# Fitting a nanobody to a DUF4303 protein

A loop tyrosine, next to an isoleucine and a few residues beyond a pair of aspartates, marks this site on a DUF4303 domain-containing protein from a Planctomycetaceae bacterium.

Target sequence: MTIDATLTELIYDSSVRAFRHWRTANPTERVFAFALSTLDDAIYVNANVNSEESHRRRLAERNLEPDSAYGRETKWGPWEWENEYTGQVHFAPVDERLKQMYEHCADGEFGRFRTTVFDSMLQALLKLRENSIVTNNGDPTGIVMFATIYDSFDAESLHRKSAELLNAPDIISELISVIGG

Starting nanobody (VHH): QVQLVESGGGLVQAGGSLRLSCAASGRTSRIHSMGWFRQAQGKEREFVATILRFRPFEYYTNSVKGRFTISRDDATNTVYLQMNSLKPEDTAIYYCAAVEKPISLRNWKPERYDYWGQGTQVTVSS

Predicted structure:
């Protein structure tokens, strides 16, 4: 199975622009997580940022204790983050590529399409890691990066695979525990 | 909680047009997507169209593609369904629905949606 190099580069470029846009708007916030998300249909890719400050605001807004089950779900579930869909405008080229790929997808080819999108997301995240794009003042230390699929039986597998691929083992124990172990 | 109120249904001749509206109120900040279902007499409720809240991305059931257009007005928290080239088989009660968590557009089922309007009747005469 070949990774789609065009899609990978588009996701990478869009993610760089999205993170830098967020950082410009939030110059003093301490990012601790960056995730790419999609649906089971793989019809979009979103960037998502979580920071200590935004997470604290979200917990307060929802009256959640940080160490509770719902507090941990909020910490590691990008749909709960204040900065879900960070820099959406920069993902228009990704949306266009995905629509073209999707339109040419016969029913028997849908699984291959999904896998290509997931693998391209992982490769883009690896490139973001390698180039130290997501940082606190140039320091990439302690920032967890992962991929997730909303509403999918494959979500746990992609979460675990991406978390283990992209991060040192000592910073992902809490993320792994939220995705069911 | 979220409340959904539909309007715009009515009687129209085949080939005509109608525009349905669904106004959302309450705690709308958590909505991921909104859409339309319909239920003809004696049949199960079926998916018609959906639109994502955070992106201009729509999905339609095959029988309405090219004839129906779903759209959104963020200022009024309202979703629209423009129905053109109406056919007698489009006759149904049309329901607005909303969901908070992301769900797959290919895996729609009515039980996956958190909030529902009371419905508006569309009748297409031949």

Residues are numbered sequentially along each chain, without an antibody scheme. Every structure and outcome here is computed, and none has been confirmed by experiment.

In the starting model, the binder's H32 in CDR1 and L52 and R55 in CDR2 meet that tyrosine, target Y44, while CDR3 reaches target D41 and D151. Each design is compared with the parent sequence, the best one so far.

## I103K

What happens when CDR3 offers a lysine near a target aspartate? I103K is predicted to weaken binding. The isoleucine rests against target D151, so a salt bridge looks possible, but the variant cannot be placed reliably and the cause stays uncertain.

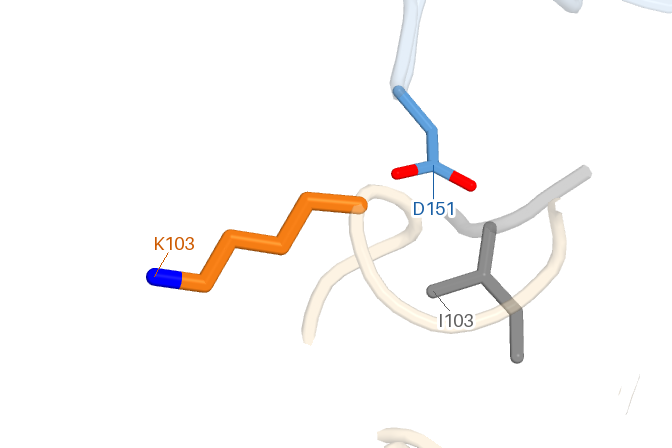
I103K laid onto the parent's pose beside D151, with the old side chain gray, the new one orange and the target blue. These views use one predicted model apiece and draw its polar contacts as dashes; a bond that most other predictions lack is treated as absent in the text.

## P102K

How does lysine fare one position earlier? The calculation favors P102K, and it is carried forward. Proline lies against target W79 and Y150. Lysine keeps Y150, trades W79 for Y85 and forms a salt bridge with target E84. Its long hydrocarbon stem and charged tip probably suit aromatic rings beside an acid. Elsewhere, binder H32 and P56 gain contacts, while S104 loses hydrogen bonds.

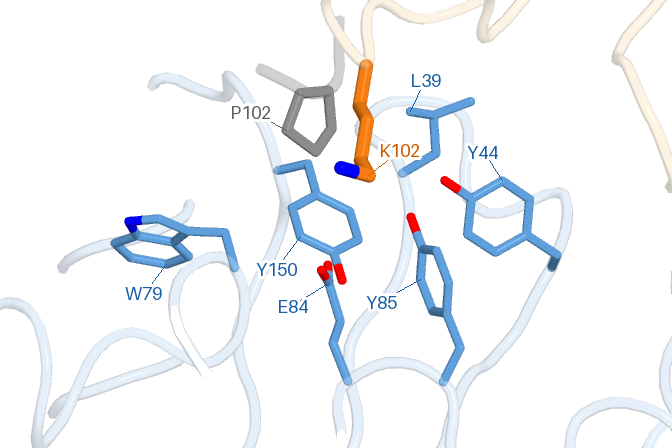
P102K among target W79, E84, Y85 and Y150.

## R53I, F54I and K101R

What do two isoleucines in CDR2 and an arginine in CDR3 do together? This design is expected to be a stronger binder and becomes the parent sequence. Binder F54 only grazes target Q88, whereas I54 settles against target Y44 and Y85. Position 53 has no steady contact either way, and R101 preserves the salt bridge to target D151. The new packing is a plausible explanation, but no mutation is tested alone.

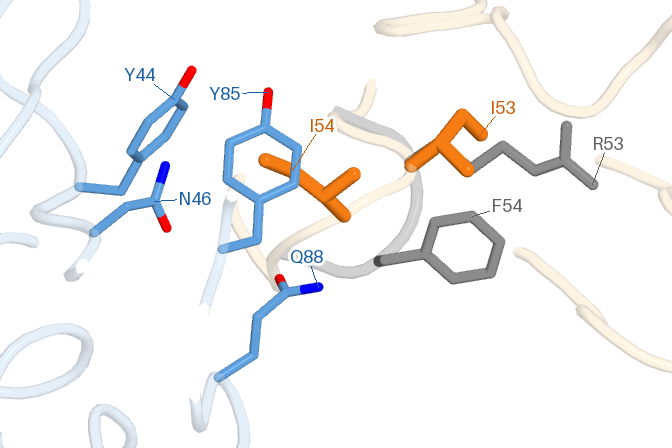
F54I and R53I with target Y44, N46, Y85 and Q88.

## L52F

Is there room for a ring at binder position 52? L52F is strongly disfavored by the calculation. Phenylalanine keeps leucine's contacts with target I43 and Y44 and adds L39. However, binder F57 leaves target Y102, binder S104 loses its hydrogen bond to target D41, and binder R30 nears the like-charged target R62. The extra bulk may shift the whole interface.

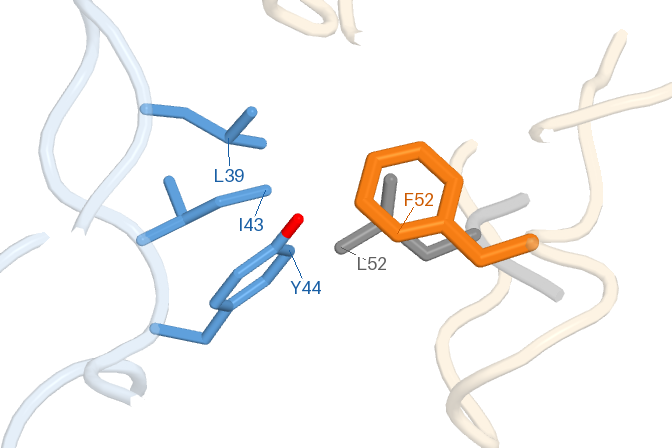
L52F beside target L39, I43 and Y44.

## R101Q, L105P and R112I

What follows when CDR3 exchanges two arginines and a leucine? Predicted binding weakens. Neither Q101 nor I112 retains the salt bridge to target D151. P105 still touches target I43 but, having no backbone NH, cannot donate a hydrogen bond to target D41. Any of these losses could contribute.

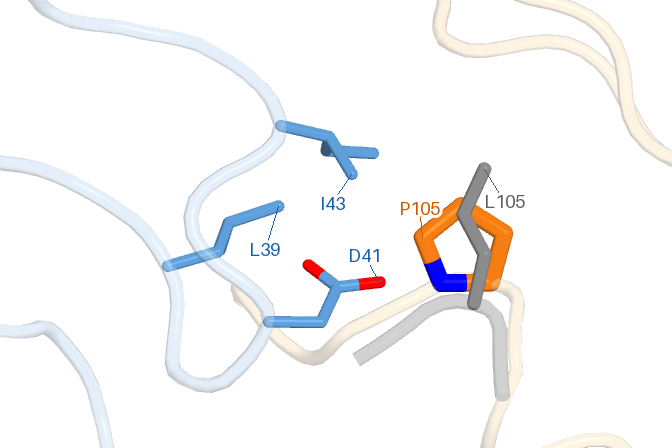
L105P near target L39, D41 and I43.

## F57Y, Y59N and R112L

How do these changes across CDR2 and CDR3 combine? The result is expected to be a weaker binder. F57 lies against target I43, K99 and Y102, while Y57 contacts I43 and D95. Binder position 59 loses target Y102, and the salt bridges from binder R112 to target D151 and binder E58 to target K99 disappear. The individual effects cannot be separated here.

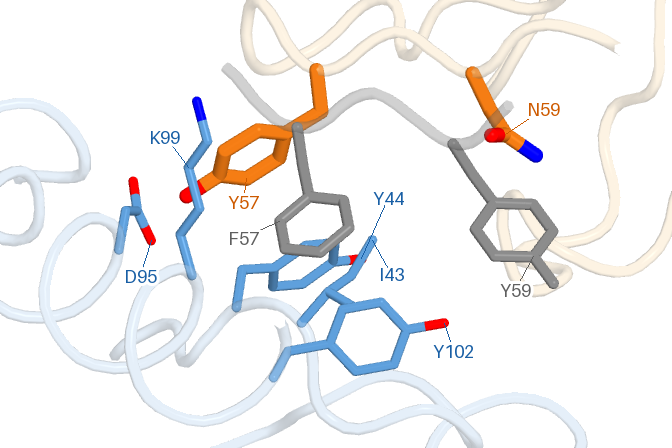
F57Y and Y59N with target I43, D95, K99 and Y102.

## Y113I

Does a smaller side chain late in CDR3 matter? Y113I is predicted to strengthen binding and joins the parent sequence. Neither residue touches the target steadily, and binder S104 merely trades a hydrogen bond to target D41 for contact with D40. The contacts do not explain the gain.

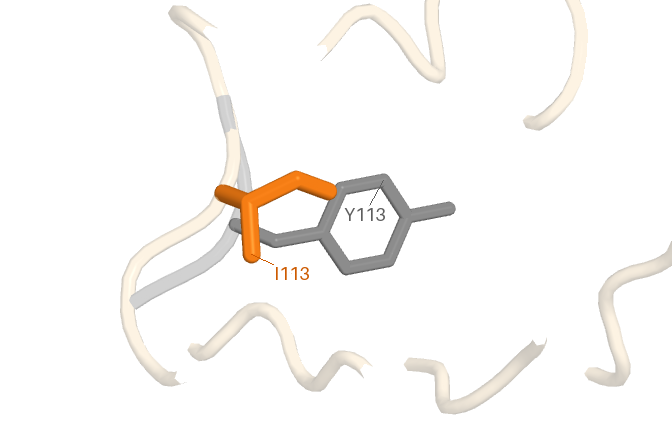
Y113I, with no target residue close enough to draw.

## K102M

Can methionine stand in for lysine? K102M is predicted to weaken binding greatly. Methionine contacts target L39, Y44 and Y150 but gives up Y85 and the E84 salt bridge, and binder H32 loses its hydrogen bond to Y44. Since proline and methionine both fare worse than lysine, the positive charge probably matters.

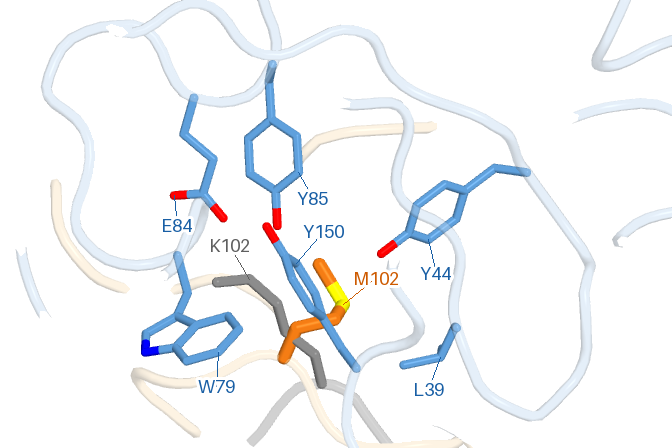
K102M among target L39, Y44, E84, Y85 and Y150.

## L105G

What if binder position 105 has no side chain? The calculation disfavors L105G. Leucine covers target I43 and makes a backbone hydrogen bond to target D41, whereas glycine only brushes target D41 and Y102. Glycine can make such a bond in principle, so the leucine side chain may help hold the backbone in place.

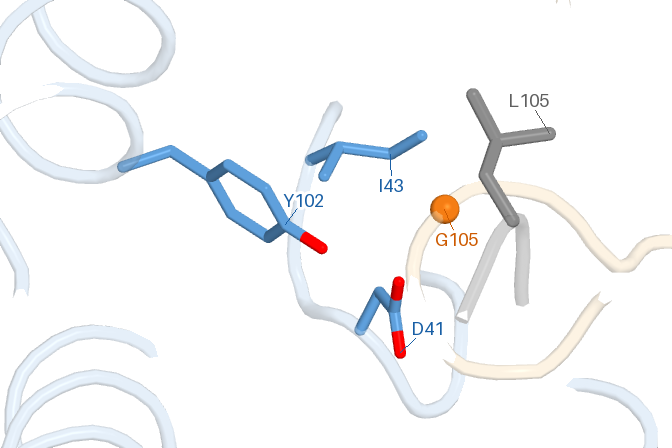
L105G near target D41, I43 and Y102.

## L52W, I103D and S104K

What comes of a tryptophan in CDR2 and opposite charges in CDR3? A much weaker binder is expected. In the parent sequence, L52 meets target I43 and Y44, I103 skims target L39 and D151, and S104 sits against target D40 and D41. The variant has no reliable modelled arrangement. Crowding at position 52 would agree with L52F, but either new charge could also be responsible.

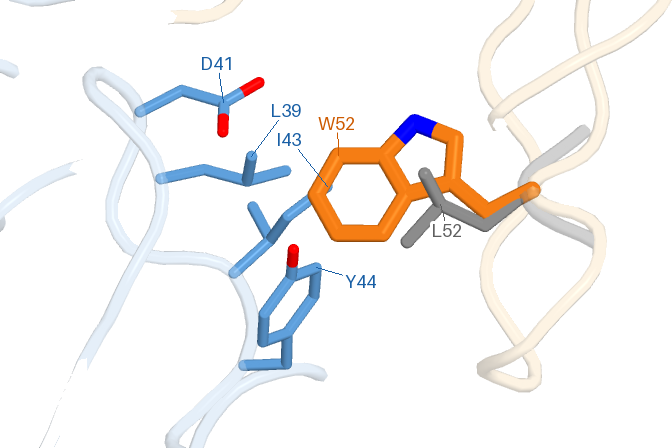
L52W laid onto the parent's pose, with target L39, D41, I43 and Y44.

## F57Y

What does this added hydroxyl do alone? F57Y is strongly disfavored by the calculation. The ring keeps target I43 and Y102 but loses K99, and binder P56 separates from target D95. A polar tip may be hard to accommodate here. The earlier design containing F57Y suffers less, so the size of the penalty seems to depend on context.

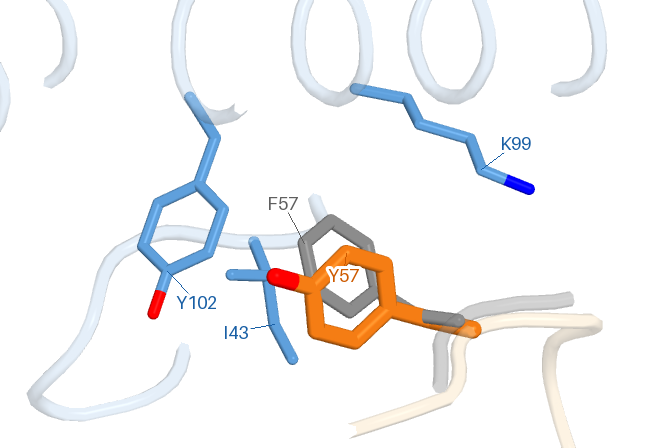
F57Y beside target I43, K99 and Y102.

## R106F

Would a ring suit this arginine's aromatic neighbors? R106F is predicted to weaken binding. Both side chains lie against target Y102 and F110, and phenylalanine also reaches target D41, but only arginine hydrogen-bonds to Y102. That polar link may be worth more than the added packing.

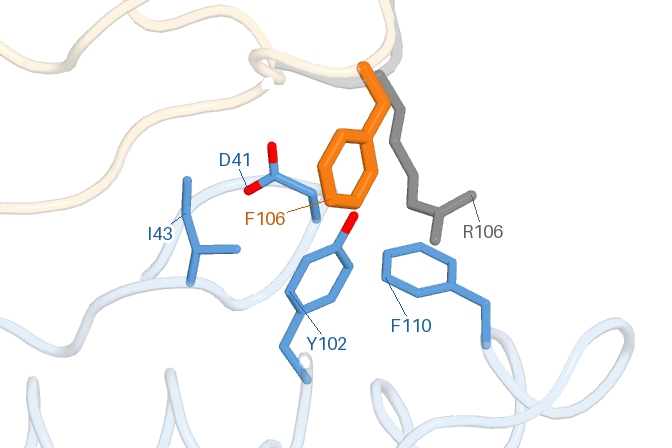
R106F with target D41, Y102 and F110.

## F57L

Will a smaller hydrophobic residue serve at position 57? F57L is expected to give a weaker binder. Leucine contacts target Y44 and D95 in place of I43, K99 and Y102, and binder E58 loses its salt bridge to K99. Together with F57Y, this suggests a preference for a nonpolar aromatic ring.

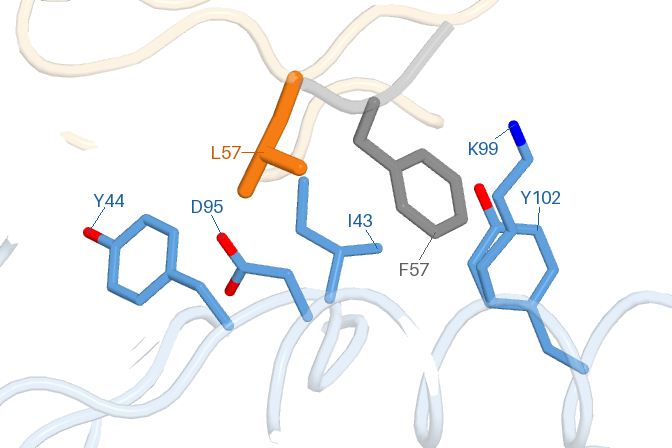
F57L among target I43, Y44, D95, K99 and Y102.

## I103L

Does the branching of binder residue 103 matter? I103L leaves predicted binding about the same, so the parent sequence stands. Both isomers make only glancing contact with target L39 and D151. Binder R112 loses its salt bridge to D151 without evident cost.

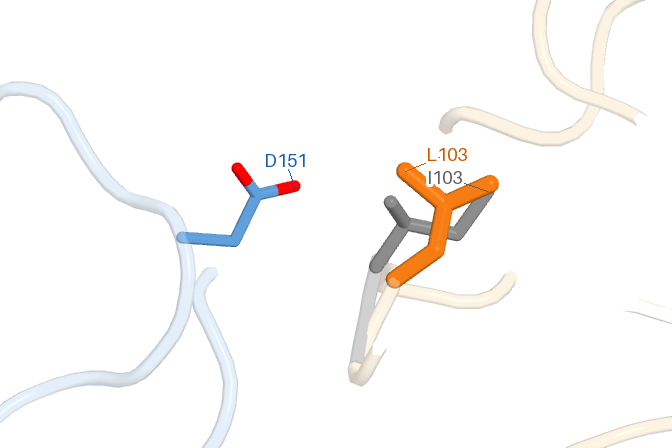
I103L beside target D151.

## R55Y

Can tyrosine take over from this CDR2 arginine? R55Y is disfavored by the calculation. Arginine rests on target Y44, hydrogen-bonds to target N46 and the V45 backbone, and forms a salt bridge with target D95. Tyrosine retains only packing against D95, probably because it lacks arginine's charge and spread of hydrogen-bond donors.

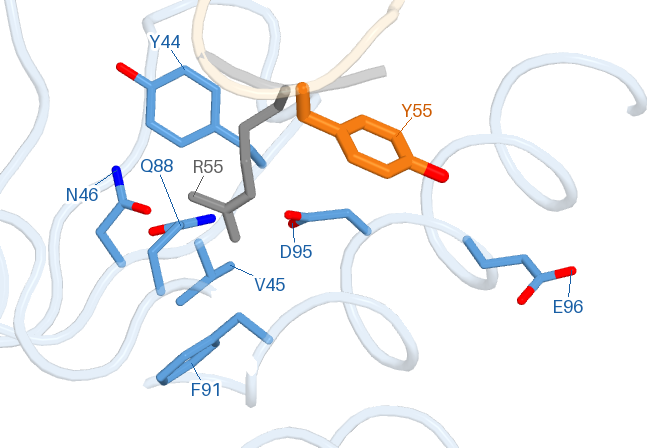
R55Y with target Y44, V45, N46 and D95.

## P110A

What happens when CDR3 gives up this proline? The calculation is essentially indifferent to P110A, which is not kept. Neither residue has a lasting target contact, consistent with a tolerant position.

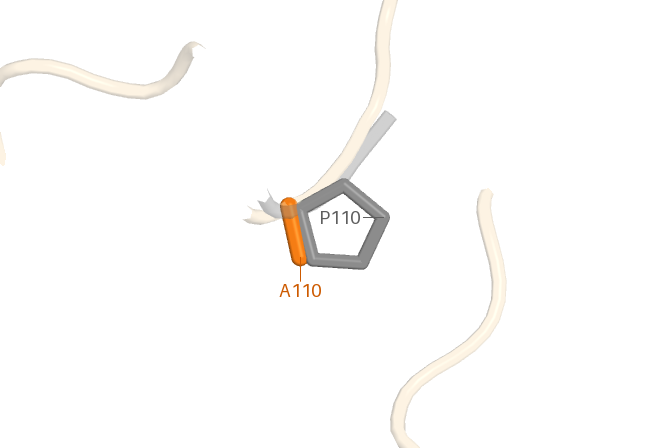
P110A, with no target residue within drawing distance.

## Y59T

How does threonine compare with tyrosine at binder position 59? Y59T is expected to bind about as well, and the parent sequence stays. By now the tyrosine only grazes target Y102, as does threonine, so there seems little to lose.

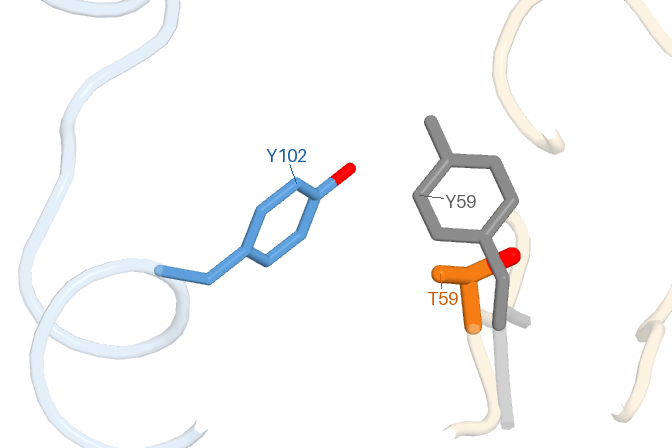
Y59T near target Y102.

## What this target wants

The best design carries R53I, F54I, K101R, P102K and Y113I. It is predicted to bind far better than the start, with moderate confidence in its modelled interface.

Final sequence: QVQLVESGGGLVQAGGSLRLSCAASGRTSRIHSMGWFRQAQGKEREFVATILIIRPFEYYTNSVKGRFTISRDDATNTVYLQMNSLKPEDTAIYYCAAVERKISLRNWKPERIDYWGQGTQVTVSS

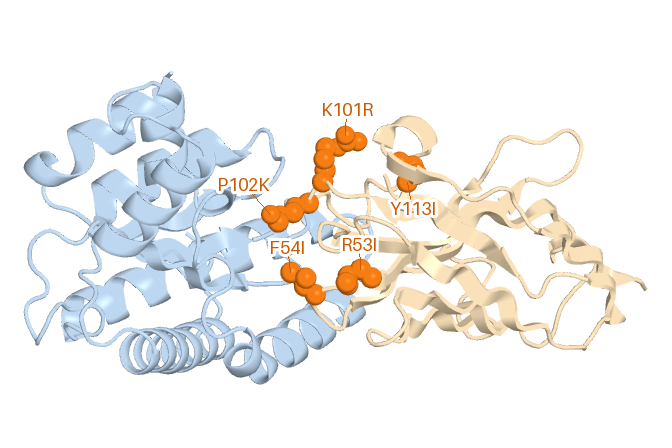
The final complex, with the target pale blue, the binder pale orange and side chains that differ from the start as orange spheres.

In CDR2, the predictions favor medium-sized aliphatic residues, L52 and tentatively I54, against target Y44. They also favor R55 for its polar links to target V45, N46 and D95, and F57 against target I43, K99 and Y102.

In CDR3, they favor K102 reaching target E84, L105 covering target I43 with its backbone bonded to D41, and R106 hydrogen-bonding to target Y102. A positive residue near target D151 may help, though that evidence comes from combined mutations. Isoleucine is preferred to tyrosine at 113 for unclear reasons, while I103L, P110A and Y59T are tolerated.

The calculations argue against aromatic bulk at binder position 52, tyrosine or leucine at 57, lysine at 103, glycine at 105, and the uncharged replacements tried at 55, 102 and 106.